# Side-chain recognition between a minibinder and a DUF2620 family protein

The target is a DUF2620 family protein from Erysipelotrichaceae.

Target sequence: MLKIECCGLTALQTKQIIEKKFPGLVETSLDPDMIAARKVKSGDVDFYLGSCMTGGGGSIATAIMVLGYGNCLTVSKQGNCPNEKQIRHLIYSGNHKAFGYVKTHTEQVVPALVQALIDKSEGKPE

Starting minibinder: SDEVFDAFFDLMENAADNDSDESADERFDELARLMRKNFKRQVRHSPDREAFERSFEDMLAEFRRAMRQKLERRRQ

Predicted complex (target, then binder):
């Protein structure tokens, strides 16, 4: 079971989407950004999902500070929301631990992002 | 480095117990300077560098406000 920290401006929405779509597959948490990022760094939690006002908002900046830039991926930016296939390719192309997305893209990004993380963790092909 | 971040986290959690208002602000400024230097280095080649740097500064401002709020509450 994957453990995911839901952070940022739409953290509750992210948590609710995950619980509805992936029951029994993901354990979600709502911790303050710094605590959440530390839990991912220690390995207590697998992933950090941070929603922002723009593609470079404070939630993902906190993750970068704690985890390092190379462990963080900006999935969407204002004016540029990737589709499900693009998100899946991004996830399979790297081993990032933290993901940033624009708050208004939450409903589009979160399902595709979490599905890709589950599938990859299960060894499924892209 | 990890040491600077650990010191910053300790400050955010414990300043109200361990520091005067002035000591907390001084420690914050020094750690912020070190973290800013590292953050800028990490994002230096990002096409989003300026946005990340603005968000980092906004994040620091939020942490300072949170610290000062805890210091204020200890007086109540």
């Amino acid at each position: 079971m994957l453990k995911i920290e839901c952070c940022g401006l739409t953290a509750l929405q992210t948590k609710q989407i995950i619980e509805k779509k992936f029951p029994g597959l993901v354990e979600t948490s709502l911790d303050p950004d710094m605590i959440a990022a530390r839990k991912v760094k220690s390995g207590d939690v697998d992933f950090y999902l941070g929603s922002c006002m723009t593609g470079g908002g404070g939630s993902i900046a906190t993750a970068i500070m704690v985890l390092g830039y190379g462990n963080c991926l900006t999935v969407s930016k204002q004016g540029n929301c990737p589709n499900e296939k693009q998100i899946r390719h991004l996830i399979y192309s790297g081993n990032h631990k933290a993901f940033g997305y624009v708050k208004t893209h939450t409903e589009q990004v979160v399902p595709a992002l979490v599905q890709a993380l589950i599938d990859k963790s299960e060894g499924k092909p892209e | 480095s990890d040491e600077v971040f650990d010191a910053f986290f300790d400050l955010m959690e414990n300043a109200a117990d361990n520091d005067s208002d002035e000591s907390a602000d001084e420690r914050f400024d020094e750690l912020a300077r070190l973290m800013r230097k590292n953050f800028k280095r990490q994002v230096r080649h990002s096409p989003d560098r300026e946005a990340f740097e603005r968000s980092f500064e906004d994040m620091l401002a939020e942490f300072r406000r949170a610290m000062r709020q805890k210091l204020e509450r200890r007086r109540q």

All structures and binding effects described here are computed rather than measured.

## The aromatic side chains of the binding face

The first candidate combines F9Y and F52L, and we would expect it to bind more weakly than the starting design. In that design, binder Phe9 on helix 1 lies against target Met34 and Arg38, while binder Phe52 on helix 3 meets target Gly56, Ile64 and Tyr69. The substitutions add a hydroxyl to one ring and replace the other with a smaller, branched group. The variant has no reliable bound structure, and neither change can be blamed alone. The starting sequence remains the working design, the best so far and the basis for the next candidate.

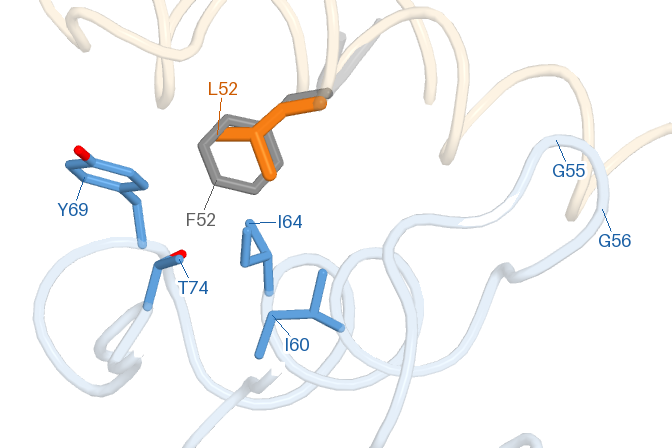
F52L is shown near target Ile60, Ile64 and Tyr69, with the old side chain gray, the new one orange and the target's residues blue. Throughout, dashed lines are the polar contacts of just the one model drawn; the discussion ignores those that don't recur across predictions.

Pairing F39V with Q42M severely compromises predicted affinity. On binder helix 2, Phe39 rests on target Ala61 and Ile64, and Gln42 forms a hydrogen bond to the backbone of target Tyr69. Valine lacks the reach of the ring, and methionine lacks the amide. Either loss could matter, but the variant cannot be placed on the target with confidence.

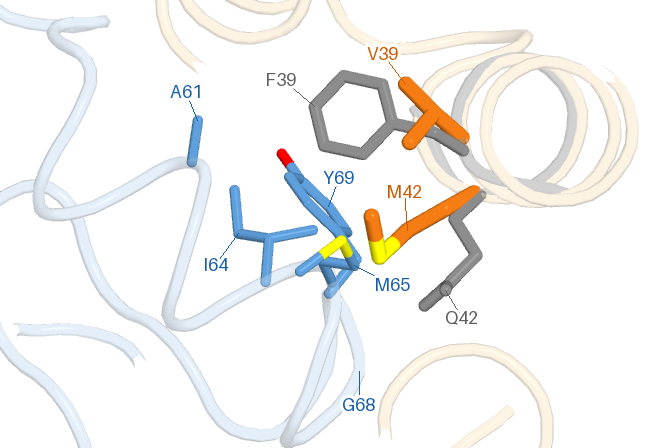
F39V and Q42M are laid onto the earlier design's pose, beside target Ala61, Ile64, Met65, Gly68 and Tyr69.

The F5W variant is predicted to bind less tightly than the working design. Binder Phe5 sits on helix 1 among target Met34, Arg38, Met65 and Val66. Tryptophan keeps the aromatic character but may be too bulky for this space, an inference that the uncertain model of the complex cannot confirm.

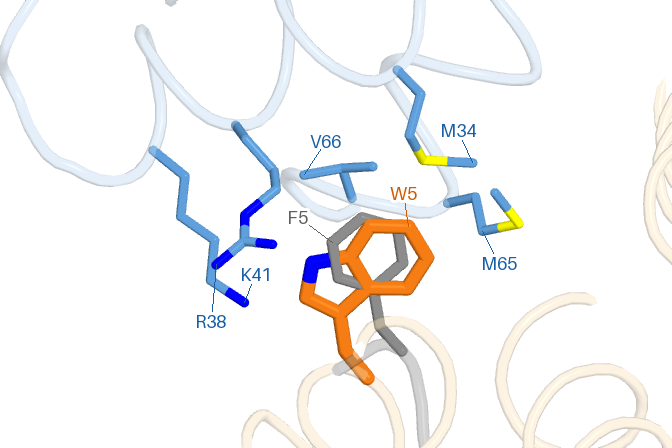
F5W is shown among target Met34, Arg38, Lys41, Met65 and Val66.

## Around target Lys77 and Met34

With D48W, the modelled interface binds about as well as before. Binder Asp48, in the loop between helices 2 and 3, forms a salt bridge with target Lys77. Tryptophan gives up the charge pair but lies against target Gly55, Thr74 and Lys77. The broader packing may offset the lost attraction, and the working design keeps its aspartate.

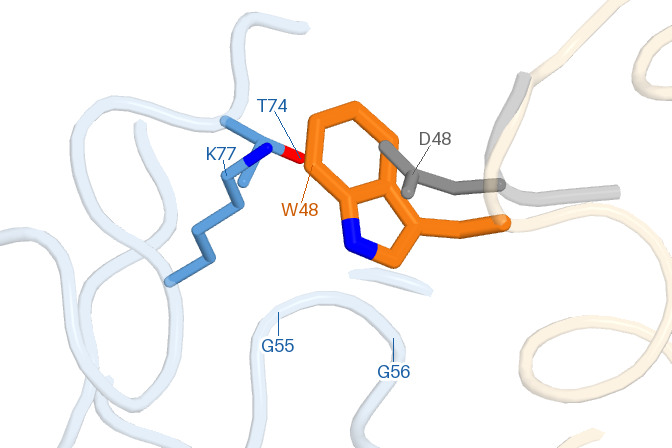
D48W is shown with target Gly55, Gly56, Thr74 and Lys77.

For F63Q, we would expect much stronger binding than the working design's. Binder position 63, on helix 3, touches target Met34 as either phenylalanine or glutamine, and binder Met59 loses its contact with target Thr62 in the variant. These contacts do not explain so large a gain, though a slimmer, flexible polar side chain may be easier to accommodate here than a rigid ring. F63Q enters the working design.

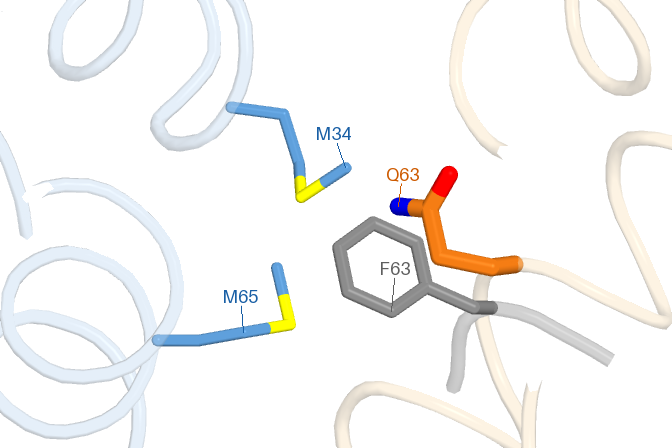
F63Q is shown beside target Met34 and Met65.

## Target Tyr69 and the glycine-rich loop

Predicted affinity falls sharply with Q42V. Binder Gln42 both leans on target Tyr69 and hydrogen-bonds to its backbone, whereas the valine variant has no dependable pose. Valine is short, has no side-chain group for hydrogen bonding and is less at home in a helix. This single substitution suggests that the reach and amide of glutamine matter, and Gln42 stays.

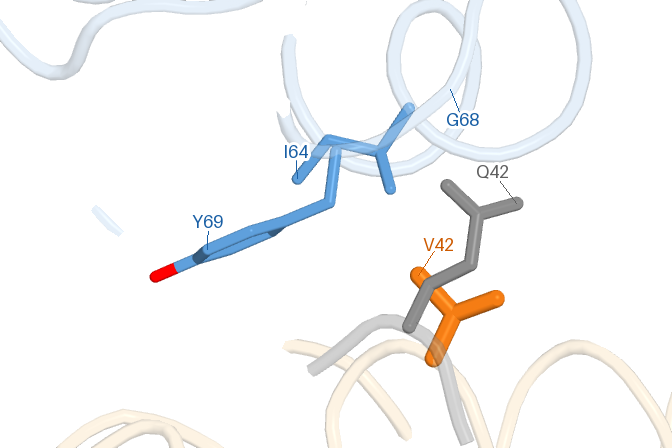
Q42V is shown with target Ile64, Gly68 and Tyr69.

The S55G variant is computed to bind more tightly than the working design. Binder Ser55, on helix 3, hydrogen-bonds to the backbone of target Gly56 and Gly58 and sits against target Gly57. Glycine only grazes these residues and target Ala61, but binder Phe52 now regains contact with target Tyr69. Removing the side chain may let the helix settle better against the loop, and hydrogen bonds can be worth little when both partners must first shed water. S55G is carried forward.

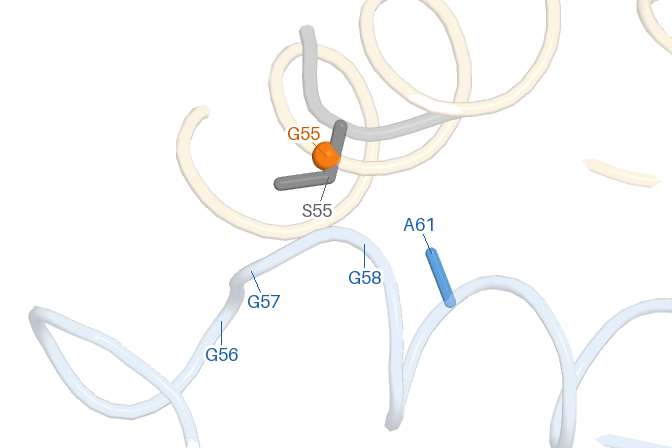
S55G is shown against target Gly56, Gly57, Gly58 and Ala61.

## An outlying loop and the contacts near the target's methionines

With D19Y, the interface is predicted to bind much as it did. Binder position 19 lies in a loop, where neither aspartate nor tyrosine makes lasting contact with the target. An aromatic ring presumably adds little without a surface to meet, and the substitution is not kept.

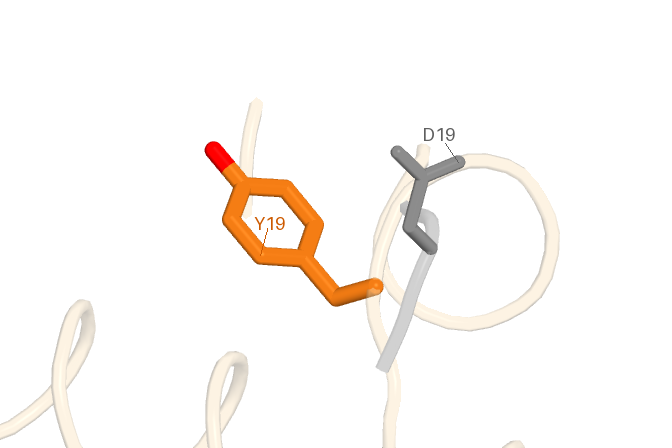
D19Y is shown with no target residue close enough to be drawn.

For Q63K, expected binding is on par with the working design's. Lysine preserves the glutamine's contact with target Met34 and adds a salt bridge to target Asp33. Elsewhere, binder Met12 reaches target Met34 and binder Met59 reaches target Gly58, while binder Gln42 parts from target Gly68. The new charge pair may only repay the cost of taking its partners out of water. Gln63 is retained.

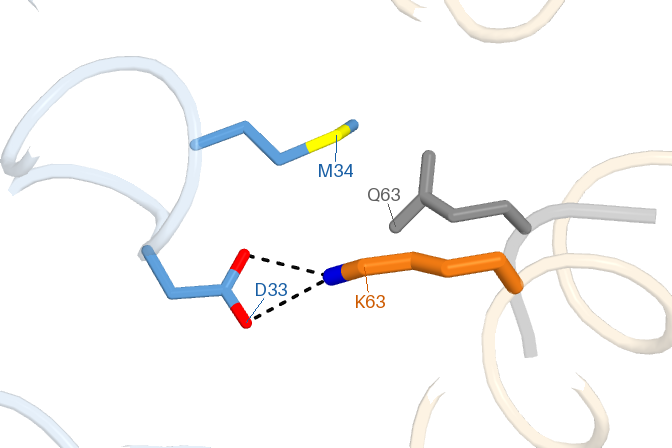
Q63K is shown beside target Asp33 and Met34.

Predicted affinity improves when D6E and M35L are made together. On binder helix 1, Glu6 maintains the aspartate's salt bridge with target Arg38, and on helix 2, Leu35 maintains the methionine's packing against target Met65. Binder Met12 also gains contact with target Met34. Glutamate offers more reach and suits a helix better than aspartate, while leucine has less flexibility to lose than methionine. Either could contribute, and both join the working design.

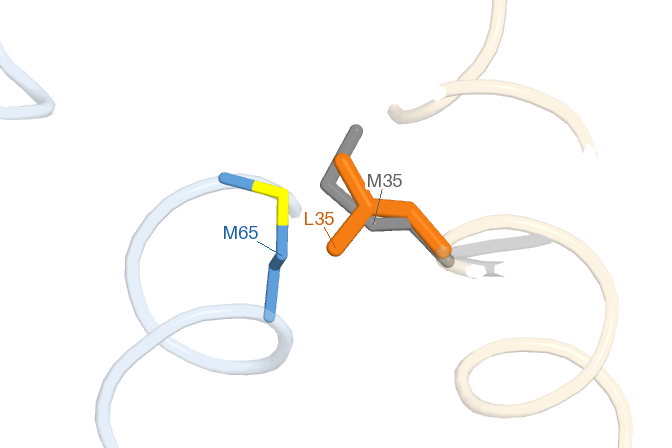
M35L is shown next to target Met65.

## The nonpolar patch and the flank along helix 1

The F39W variant is predicted to bind far less tightly than the working design. Binder Phe39 covers target Ala61, Ile64 and Met65, and tryptophan touches the very same residues, so the identity of the partners does not explain the loss. The larger ring may fit this helical surface only with strain, or disturb the binder's own packing.

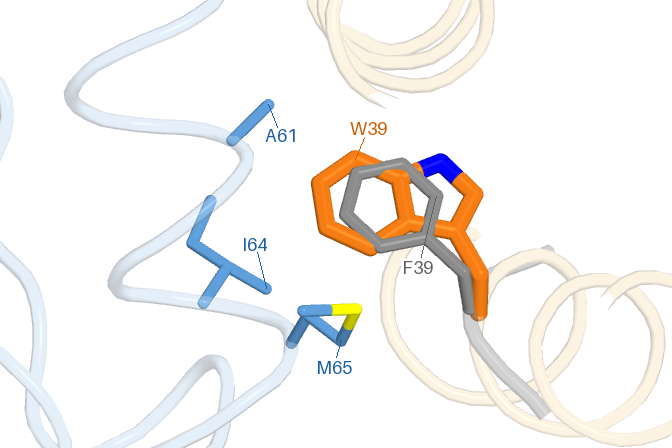
F39W is shown against target Ala61, Ile64 and Met65.

With D2W, computed binding at the interface is essentially unchanged. Binder Asp2, at the start of helix 1, forms a salt bridge with target Lys41. Tryptophan instead rests against that lysine and target Val66. As at binder position 48, nonpolar contact appears to replace a charge pair at roughly equal value, and the aspartate stays.

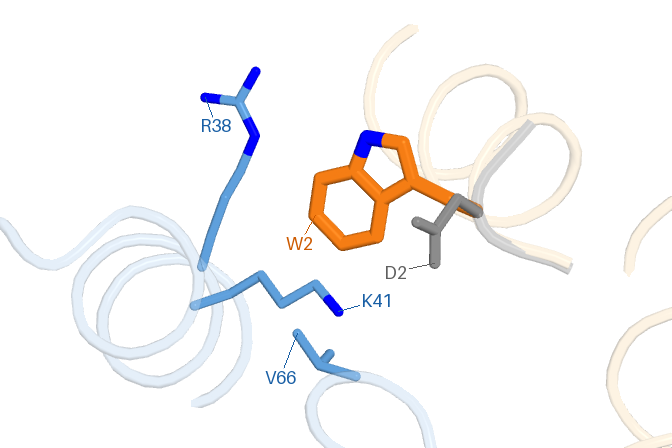
D2W is shown with target Arg38, Lys41 and Val66.

For E13L, we would expect binding similar to the working design's. Binder Glu13, on helix 1, only brushes target Ile35, and leucine finds no consistent partner. The position seems too peripheral for added hydrophobicity to count, so glutamate is retained.

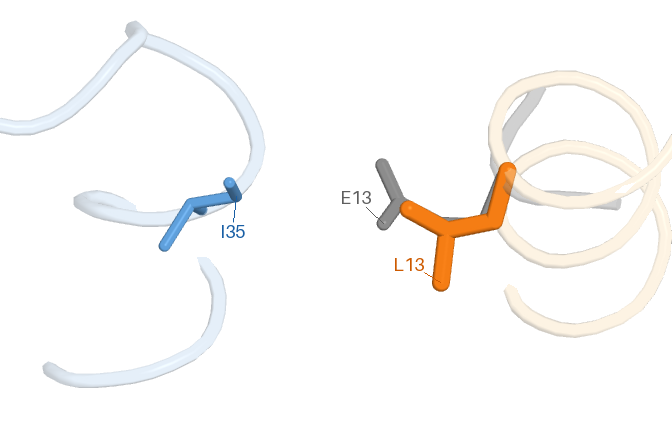
E13L is shown near target Ile35.

The combination of F9D and S46E greatly lowers predicted affinity. Binder Phe9 lies against target Ile35 and Arg38; aspartate keeps contact with the arginine and forms a salt bridge to it, but no longer meets the isoleucine. In the loop after helix 2, binder Glu46 hydrogen-bonds to target Tyr69 as serine does, without the serine's packing.

The effects spread further, with binder Phe8 and Met12 leaving target Met34 and binder Phe39 leaving target Met65. A new salt bridge apparently cannot make up for this much lost packing, although the share due to each substitution is unknown. Neither is kept.

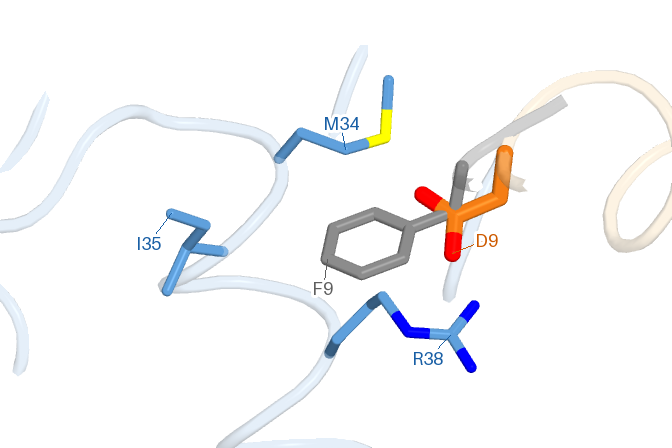
F9D is shown with target Met34, Ile35 and Arg38.

## The target surface from Ala61 to Tyr69

The F39R variant is modelled as binding much more weakly than the working design, and its position on the target is uncertain. Binder Phe39 faces the nonpolar side chains of target Ala61, Ile64 and Met65, none of which can pair with a charge. Placing arginine there would probably strip water from its guanidinium group and offer little in return.

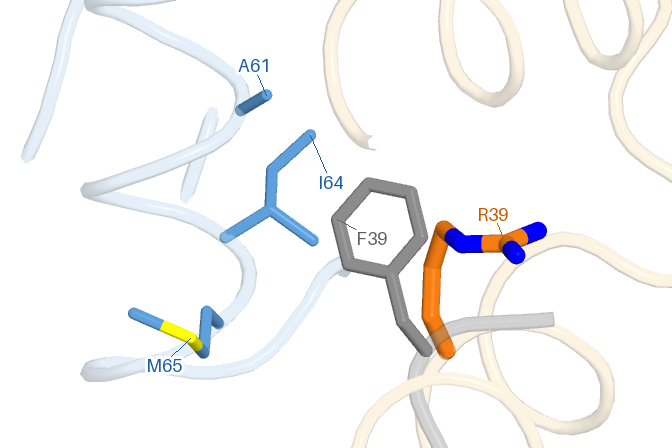
F39R is shown beside target Ala61, Ile64 and Met65.

With F39Y and S46F together, the interface is predicted to bind far worse, and no trustworthy bound arrangement emerges. Tyrosine brings a hydroxyl to the nonpolar patch that binder Phe39 occupies. Phenylalanine at binder position 46 adds bulk and cannot make the serine's hydrogen bond to target Tyr69. Both are plausible liabilities, so this candidate does not establish the cost of the hydroxyl alone.

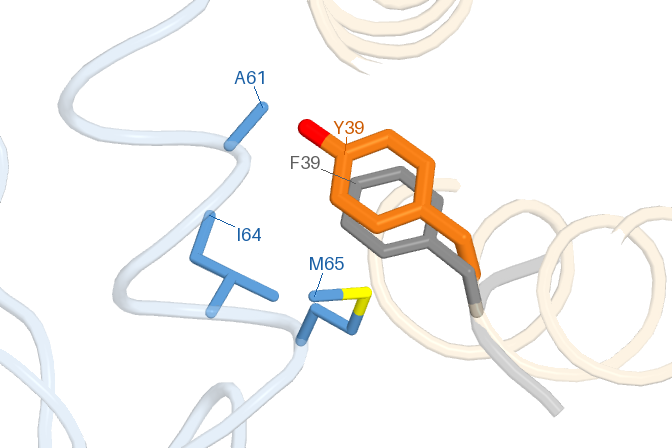
F39Y is shown with target Ala61, Ile64 and Met65.

## The margins of the nonpolar patch

For Q63R, expected binding is level with the working design's. Binder Gln63 rests on target Met34, whereas arginine makes only glancing contact. Glutamine, lysine and arginine thus perform alike, which suggests that this position accepts a flexible, polar side chain without needing a particular charge. Glutamine remains in place.

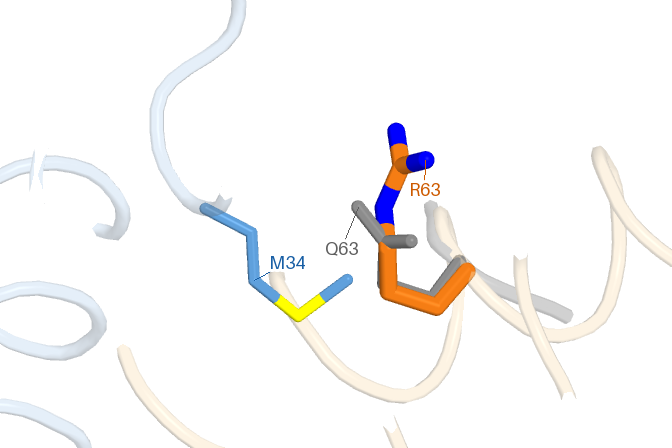
Q63R is shown next to target Met34.

Predicted affinity is about the same after F5V and A51E. Binder Phe5 contacts target Arg38, Met65 and Val66, while valine only skims the methionine and valine. On binder helix 3, Glu51 settles against target Gly56, which alanine scarcely reaches. Binder Phe9 exchanges target Ile35 for Val66, binder Glu13 gains a salt bridge to target Arg38, and binder Met12 loses target Met34. These gains and losses may cancel, so F5V cannot be assumed harmless by itself. The pair is not adopted.

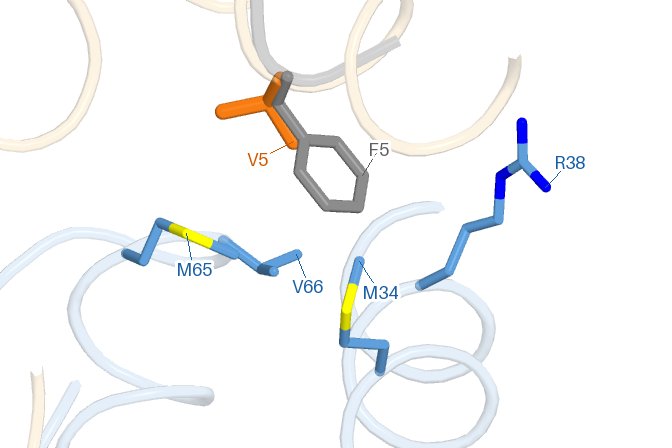
F5V is shown among target Met34, Arg38, Met65 and Val66.

The variant carrying Q42M and Q63V is predicted to bind less tightly than the working design. Binder Met42 lies against target Ile64 and Gly68 but forfeits the glutamine's hydrogen bond to the backbone of target Tyr69. Binder Val63 hardly reaches target Met34, on which glutamine rests. A cost for losing the hydrogen bond would agree with Q42V, but either substitution could be responsible here, and neither is retained.

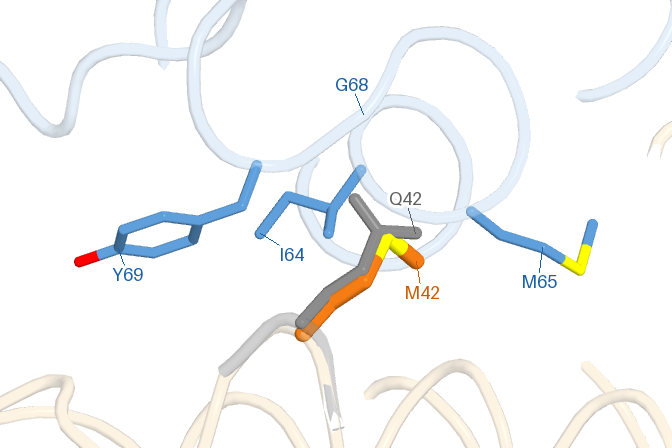
Q42M is shown with target Ile64, Met65, Gly68 and Tyr69.

## The interface as a whole

The best design overall carries D6E, M35L, S55G and F63Q. It is predicted to bind far better than the starting design, and its interface is modelled with confidence.

Final minibinder: SDEVFEAFFDLMENAADNDSDESADERFDELARLLRKNFKRQVRHSPDREAFERGFEDMLAEQRRAMRQKLERRRQ

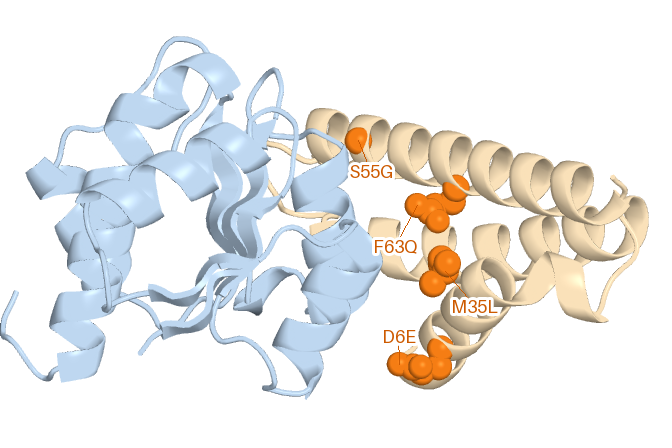
The whole final complex is shown with the target pale blue, the binder pale orange and the side chains that differ from the start as orange spheres.

The predictions favor a binder that covers the target's nonpolar helical surface with side chains of well-matched size. The clearest preference is for phenylalanine at binder position 39, against target Ala61, Ile64 and Met65. Binder Leu35, Phe56 and Met59 also gather around target Met65, and binder Phe52 extends the packing to target Ile60, Ile64 and Tyr69. On helix 1, binder Phe5, Phe8, Phe9 and Met12 cover the region of target Met34, Ile35, Arg38 and Val66.

Among polar contacts, the predictions most clearly favor binder Gln42, with its amide bonded to the backbone of target Tyr69. Binder Ser46 engages the same tyrosine, although its contribution is never isolated. Glycine is preferred to serine at binder position 55, opposite the target's glycine-rich loop, and glutamine, lysine or arginine suits binder position 63. Binder Glu6, favored in combination with Leu35, pairs with target Arg38. The salt bridges from binder Asp2 and Asp48 can each be traded for tryptophan packing with little predicted change.

On the binder, the predictions argue against tryptophan at position 5 or 39, arginine at 39, valine at 42 and phenylalanine at 63. They give no reward for the hydrophobic residues tried at the outlying positions 13 and 19, and on the whole they favor a good fit over simply adding contacts.